Client: How does a binder cover a site where exposed aromatic rings sit among acidic and basic side chains, all needing different partners? My target is a bacterial cyclophilin-like domain-containing protein.

Target sequence: MNKLIITFMICFFSIVSYAKDNQTMTDVQIKLIMNDKIVTATLVDNETTRDFIKLLPLNLTLEDYANTEKISNLPKKLSTKGVPAGYTPSKGDIAYYAPWGNLAIFHKNFSYSRGLVILAKLDSDIELFEVQGSINVKIELIK

My starting minibinder, 83 residues long: DEDEEIEATFERVENEAEKLARQVIAEKDPKGRLALMRRMLKVYNLGIAFLAARADSNELARRFLKQLRKARAELKAAIEASQ

Modelled complex:
Amino acid sequence: MNKLIITFMICFFSIVSYAKDNQTMTDVQIKLIMNDKIVTATLVDNETTRDFIKLLPLNLTLEDYANTEKISNLPKKLSTKGVPAGYTPSKGDIAYYAPWGNLAIFHKNFSYSRGLVILAKLDSDIELFEVQGSINVKIELIK
Amino acid sequence: DEDEEIEATFERVENEAEKLARQVIAEKDPKGRLALMRRMLKVYNLGIAFLAARADSNELARRFLKQLRKARAELKAAIEASQ
């Protein structure tokens, strides 16, 4: 009787531990304020995102990088403990690039990148980040 | 780990530069081609800056730095020839 209950608890604990590595969309949003325009993004829950929101509110100057993204350095490196080694970004993703310590906003898809960590997905208005040139943005946590 | 960041940086720079190079080859408008080549230059410059900061103490950074500098020099020559 007791051995069967203990075996069940061990199996259940292993399943829960495995599930902790999954990255999940939240209902928590940030806003990106660019002059008179406000764009929202929905956070993905992971260790890096939890570290990122501690920096907010944040004023950044986003610069063009390649033909795929806007980037800005962050004031400090974020923890990547427990996150996947990398991922394949999609148009509208807000990510952290660990090797350089920068925020990246993708306005086009790109290939798998080691060291890239998803933080959030833009809810709309991705085309605002396609315009060439620097963009000043203030990022704030909503709630 | 520093070596992992150096490898990741080199891989990203090479992949982005390759994608841009394909776009340069496909672009028929000379002004558009030049703009793409200048974006390639930025990709190399950022990777080179990252590697150069580590080259005194890291052999892998030194090896990749030499490769990126050579590629950047060839790109600069191509930009000059197109003006």

Consultant: It has to bury the rings without stranding the polar groups. Here binder helix 1 runs past target residues including E69, Y97, F110 and R114, while helix 2 lies against Y65 and W100. Every structure and effect on binding I describe is a computer model's judgment of the interface, not a measurement. Each trial is compared with the baseline, the best design so far.

Client: What does G47Y in helix 2 do?

Consultant: It is predicted to destabilize the complex severely. Glycine only grazes target W100, and with tyrosine no reliable binding arrangement emerges. There is probably no room for a ring.

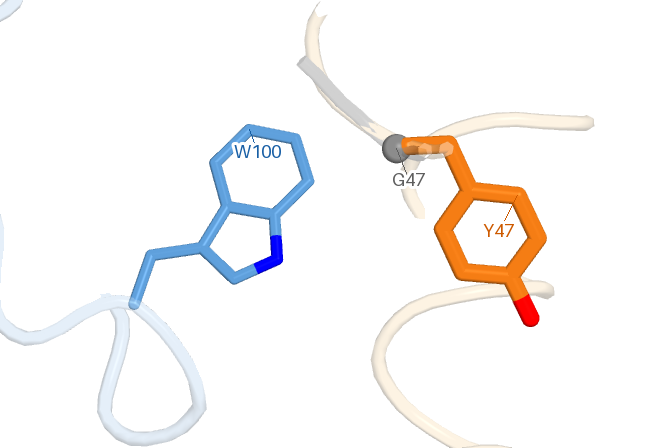
G47Y laid onto the earlier pose near target W100, with the old residue gray, the new one orange and the target blue. Dashes in these pictures mark polar contacts in a single prediction; the text follows the consensus of the predictions, so the two can differ.

Client: And E16M in helix 1?

Consultant: That swap is predicted to destabilize the complex. Glutamate rests on target A66 and F110 and hydrogen-bonds to T68, though it sits near the like-charged E69. Methionine leaves the binder's placement uncertain, so losing a polar group may cost more than relieving repulsion gains.

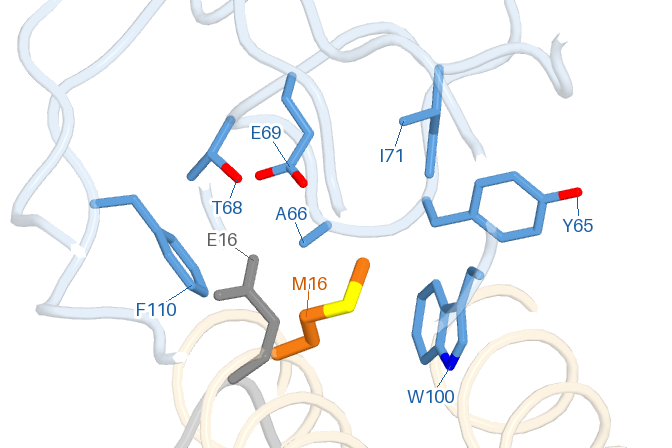
E16M among target Y65, T68, E69 and F110.

Client: What about E5D, early in helix 1?

Consultant: It is predicted to stabilize the complex and joins the baseline. The shorter aspartate still meets target P99 but gives up a salt bridge to K77. Binder N15 gains contact with target F110, while binder R39 stops resting on target A66. The helix may seat better, though the contacts don't settle why.

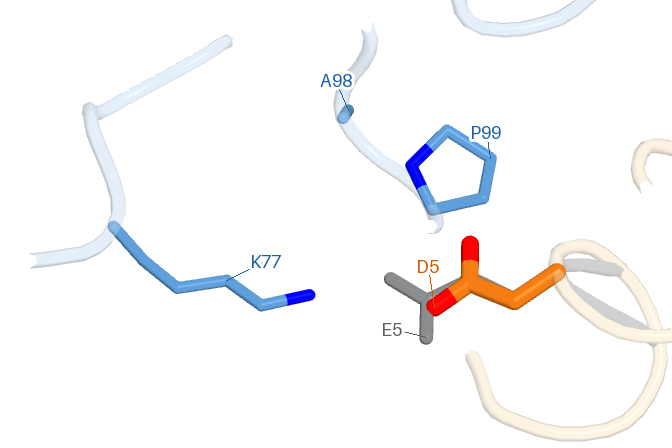
E5D beside target K77, A98 and P99.

Client: How does L36A in helix 2 fare?

Consultant: The prediction is a less stable complex. Leucine just brushes target N67, and alanine makes no lasting contact. Binder N15 and K19 also lose their packing against target F110 and T68, respectively, so leucine may help position helix 1.

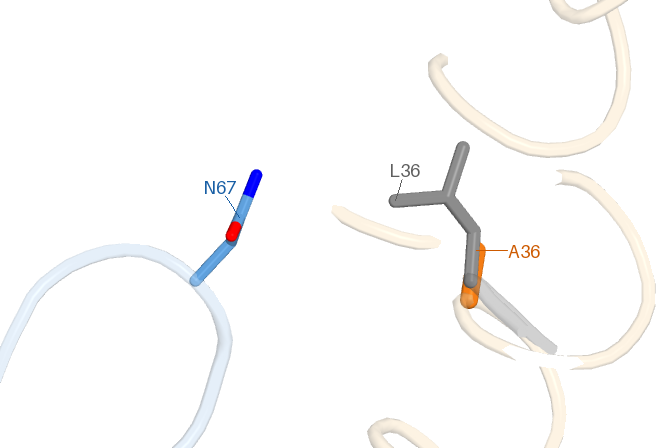
L36A near target N67.

Client: Suppose helix 1 takes E7I?

Consultant: Destabilization is predicted. Glutamate forms a salt bridge with target R114, whereas isoleucine finds no steady partner. The lost charge pair is the likely cost.

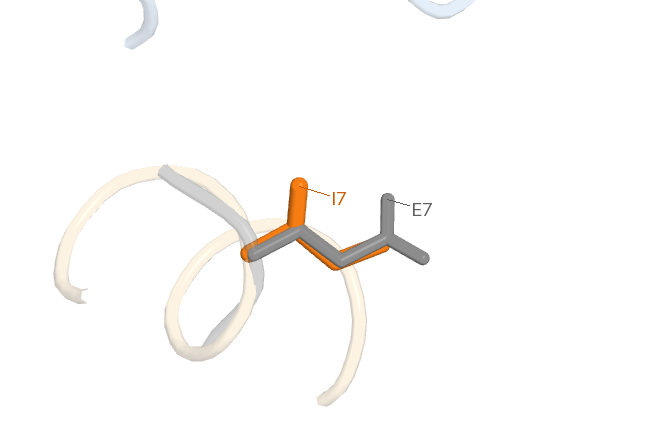
E7I with the old binder laid onto the new pose and no target residue close enough to draw.

Client: Back in helix 2, what about G47V?

Consultant: It is predicted to destabilize the complex greatly. Glycine's light touch on target W100 gives way to no dependable pose. Since valine and tyrosine both fare badly, this spot seems too tight for bulk.

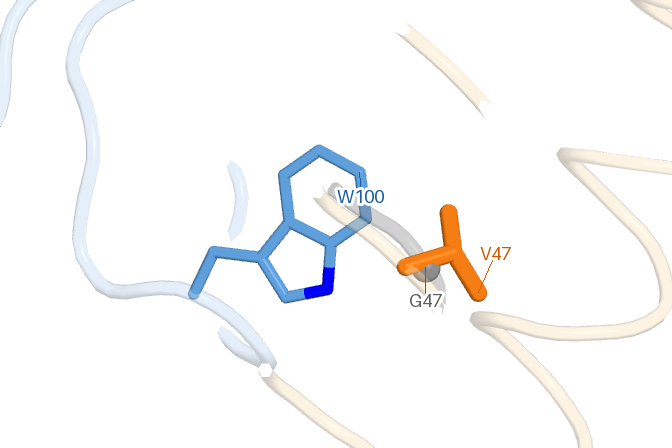
G47V laid onto the earlier pose beside target W100.

Client: And D5P?

Consultant: This trial is predicted to destabilize the complex. Aspartate sits against target P99, which proline hardly reaches. Proline also removes a charge and restricts the backbone, which may alter the start of helix 1.

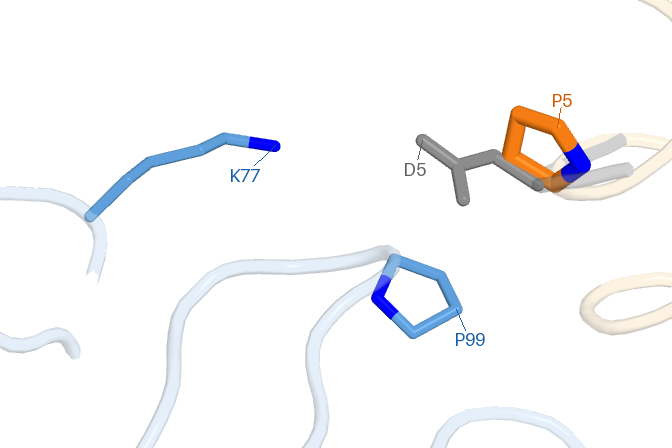
D5P near target K77 and P99.

Client: What happens with L20I in helix 1?

Consultant: The complex is predicted to lose stability. Both isomers lie against target A66, so the contacts don't explain it. Isoleucine branches next to the backbone and may suit the helix less well.

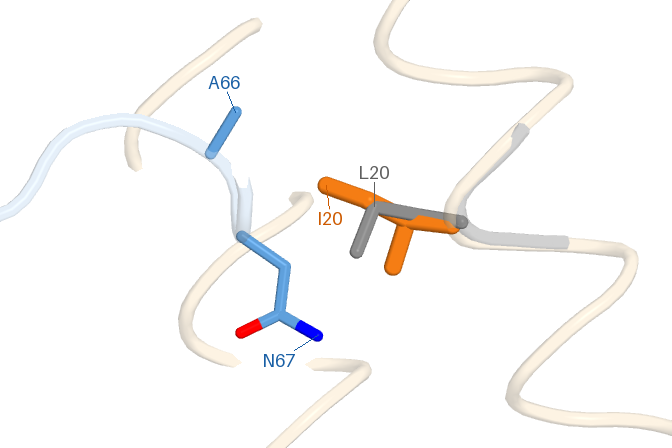
L20I beside target A66 and N67.

Client: How about T9I, in the same helix?

Consultant: A large destabilization is predicted. Threonine both presses against target W100 and hydrogen-bonds to it, while the isoleucine variant cannot be placed with confidence. I infer that the hydroxyl, the compact size or both matter beside this ring.

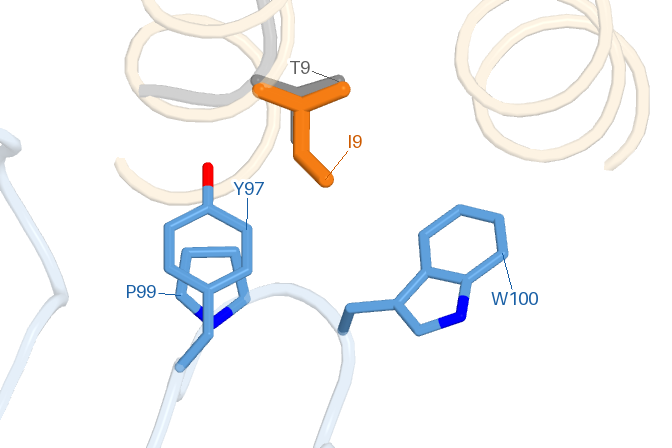
T9I with target Y97, P99 and W100.

Client: What does R39A do in helix 2?

Consultant: It is predicted to stabilize the complex, so the baseline now carries E5D and R39A. Arginine hydrogen-bonds to the backbone of target A66, and alanine has no persistent contact. That doesn't explain the gain, but pinning down a long, charged side chain may cost more than its bond returns.

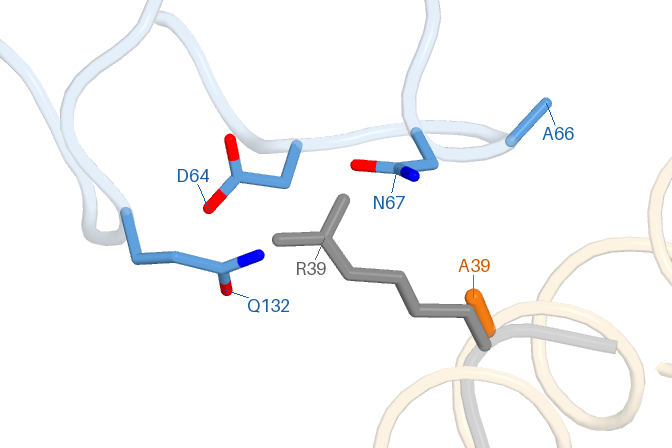
R39A near target D64, A66 and N67.

Client: And K42Y, a turn further along?

Consultant: That is predicted to destabilize the complex strongly. Lysine donates a hydrogen bond to the backbone of target D64. Tyrosine instead leans on target Y65, and binder L20 gains contact with target N67. The added packing apparently cannot replace a positive donor at this acidic edge.

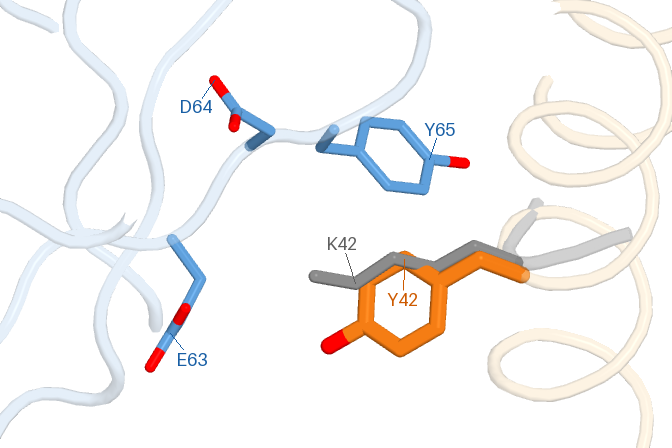
K42Y beside target E63, D64 and Y65.

Client: What about its neighbor, with V43L?

Consultant: The modelled complex is far less stable. Valine nestles against target Y65 and A66, but leucine yields no trustworthy pose. Its extra length probably overfills a close fit.

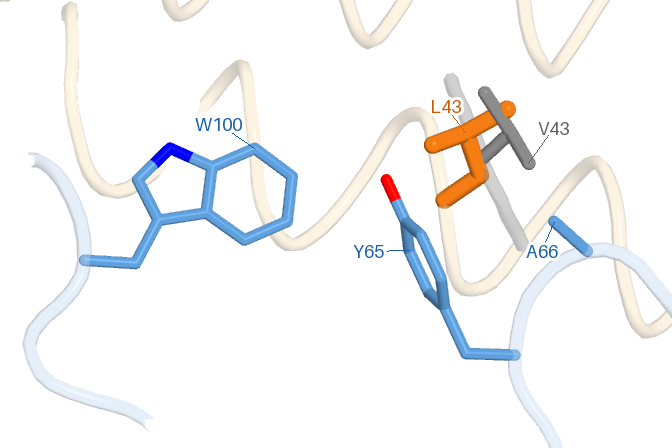
V43L with target Y65, A66 and W100.

Client: How does E16H fare in helix 1?

Consultant: It is predicted to stabilize the complex greatly and enters the baseline. Going into this trial, glutamate touches target Y65, A66 and F110 and hydrogen-bonds to Y65, but remains near E69. Histidine keeps that packing, adds T68 and hydrogen-bonds to E69, although binder V13 eases off target W100. Given the methionine result, the gain probably comes from offering E69 a well-fitted partner, beyond simply removing a charge.

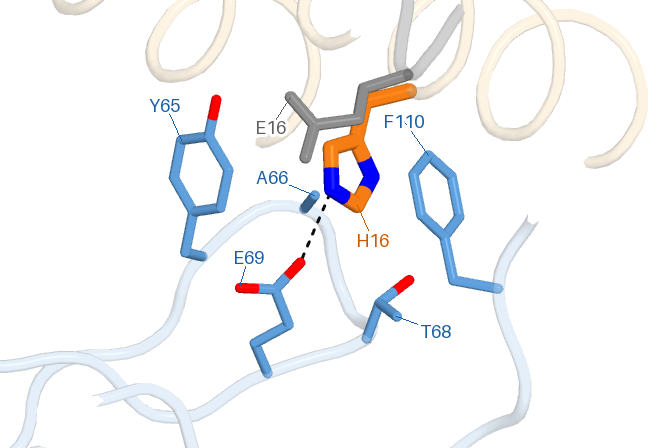
E16H among target Y65, A66, T68, E69 and F110.

Client: And R12Y, a turn earlier?

Consultant: Predicted stability is about the same, so the baseline stands. Arginine makes a salt bridge to target E69 and lies on Y97. Tyrosine hydrogen-bonds to E69 and touches Y65, Y97, W100, F110 and S113, while binder V13 regains its packing on W100. Broader contact may just offset the lost charge pair.

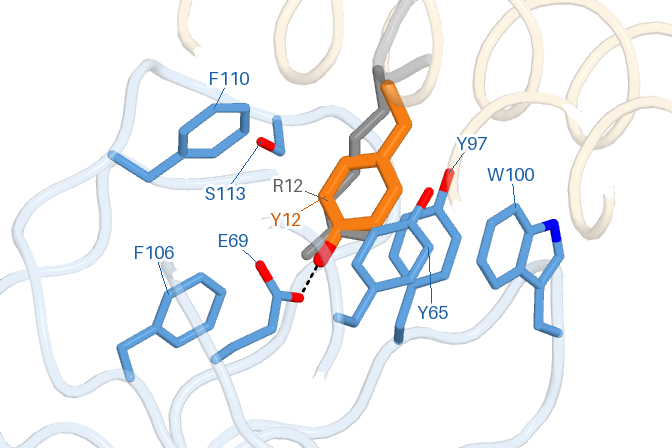
R12Y among target Y65, E69, Y97, W100 and F110.

Client: What does V13A do next door?

Consultant: It is predicted to leave stability essentially unchanged and isn't kept. Valine skims target Y65 and W100, alanine only Y65. Binder R12 gains packing on both rings and a hydrogen bond to target N102, while binder Q23 loses its bond to target N67. These shifts may cancel.

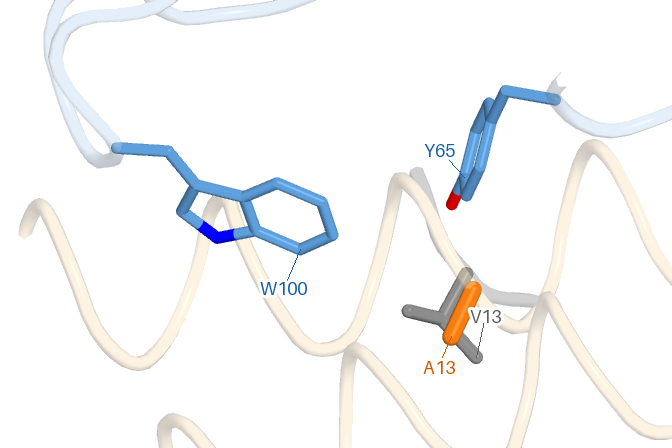
V13A near target Y65 and W100.

Client: How about Q23E, late in helix 1?

Consultant: The swap comes out roughly neutral in the prediction, so glutamine stays. Either residue hydrogen-bonds to target N67. Binder K19 loses its bond to the backbone of target N109 and sits near the like-charged K108, with no evident net penalty.

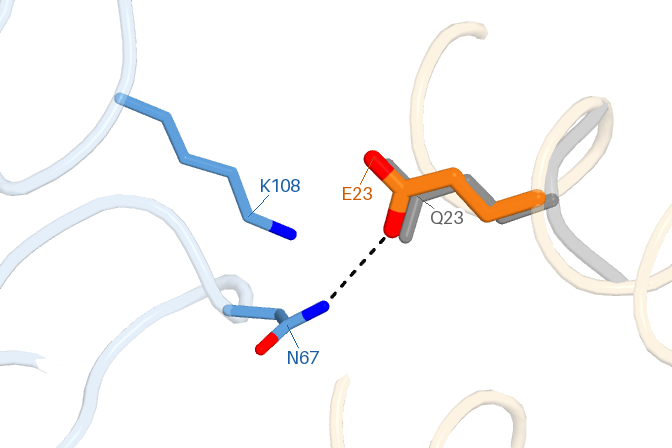
Q23E with target N67 and K108.

Client: And E11Y in that helix?

Consultant: It is predicted neither to stabilize nor to destabilize the complex appreciably, and the baseline holds. Glutamate pairs with target R114, while tyrosine has no regular contact. Binder E7 also loses its bridge to R114, but binder E4 forms one, which may compensate.

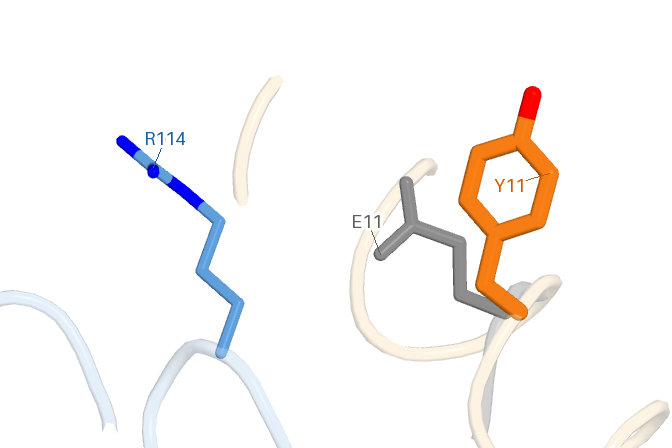
E11Y near target R114.

Client: Which design comes out best overall?

Consultant: The one carrying E5D, E16H and R39A. Its interface is confidently modelled, and its complex is predicted to be far more stable than the starting one.

Final sequence: DEDEDIEATFERVENHAEKLARQVIAEKDPKGRLALMRAMLKVYNLGIAFLAARADSNELARRFLKQLRKARAELKAAIEASQ

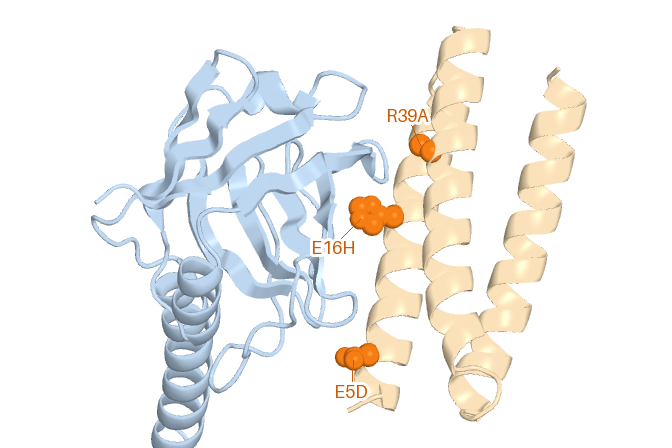
The whole final complex, with the target pale blue, the binder pale orange and the side chains changed from the start as orange spheres.

Client: So what does this target want from a binder?

Consultant: The predictions favor a helix 1 that combines packing with polar partners. Binder H16 and R12 engage target E69, and tyrosine serves about as well at position 12. Binder T9 offers a small hydroxyl-bearing side chain to target W100, and acids at 7 and 11 face target R114, with 11 appearing more replaceable. Aspartate is preferred at binder position 5 and leucine at 20, while 13 and 23 tolerate modest swaps.

On helix 2, they favor leucine at 36, alanine over arginine at 39, lysine at 42 for the target's D64 backbone, compact valine at 43 and glycine at 47. Binder L46 and F50 cover target W100, though neither is varied. The predictions argue against adding bulk at 43 or 47, and against trading polar side chains at 7, 9 or 16 for purely hydrophobic ones.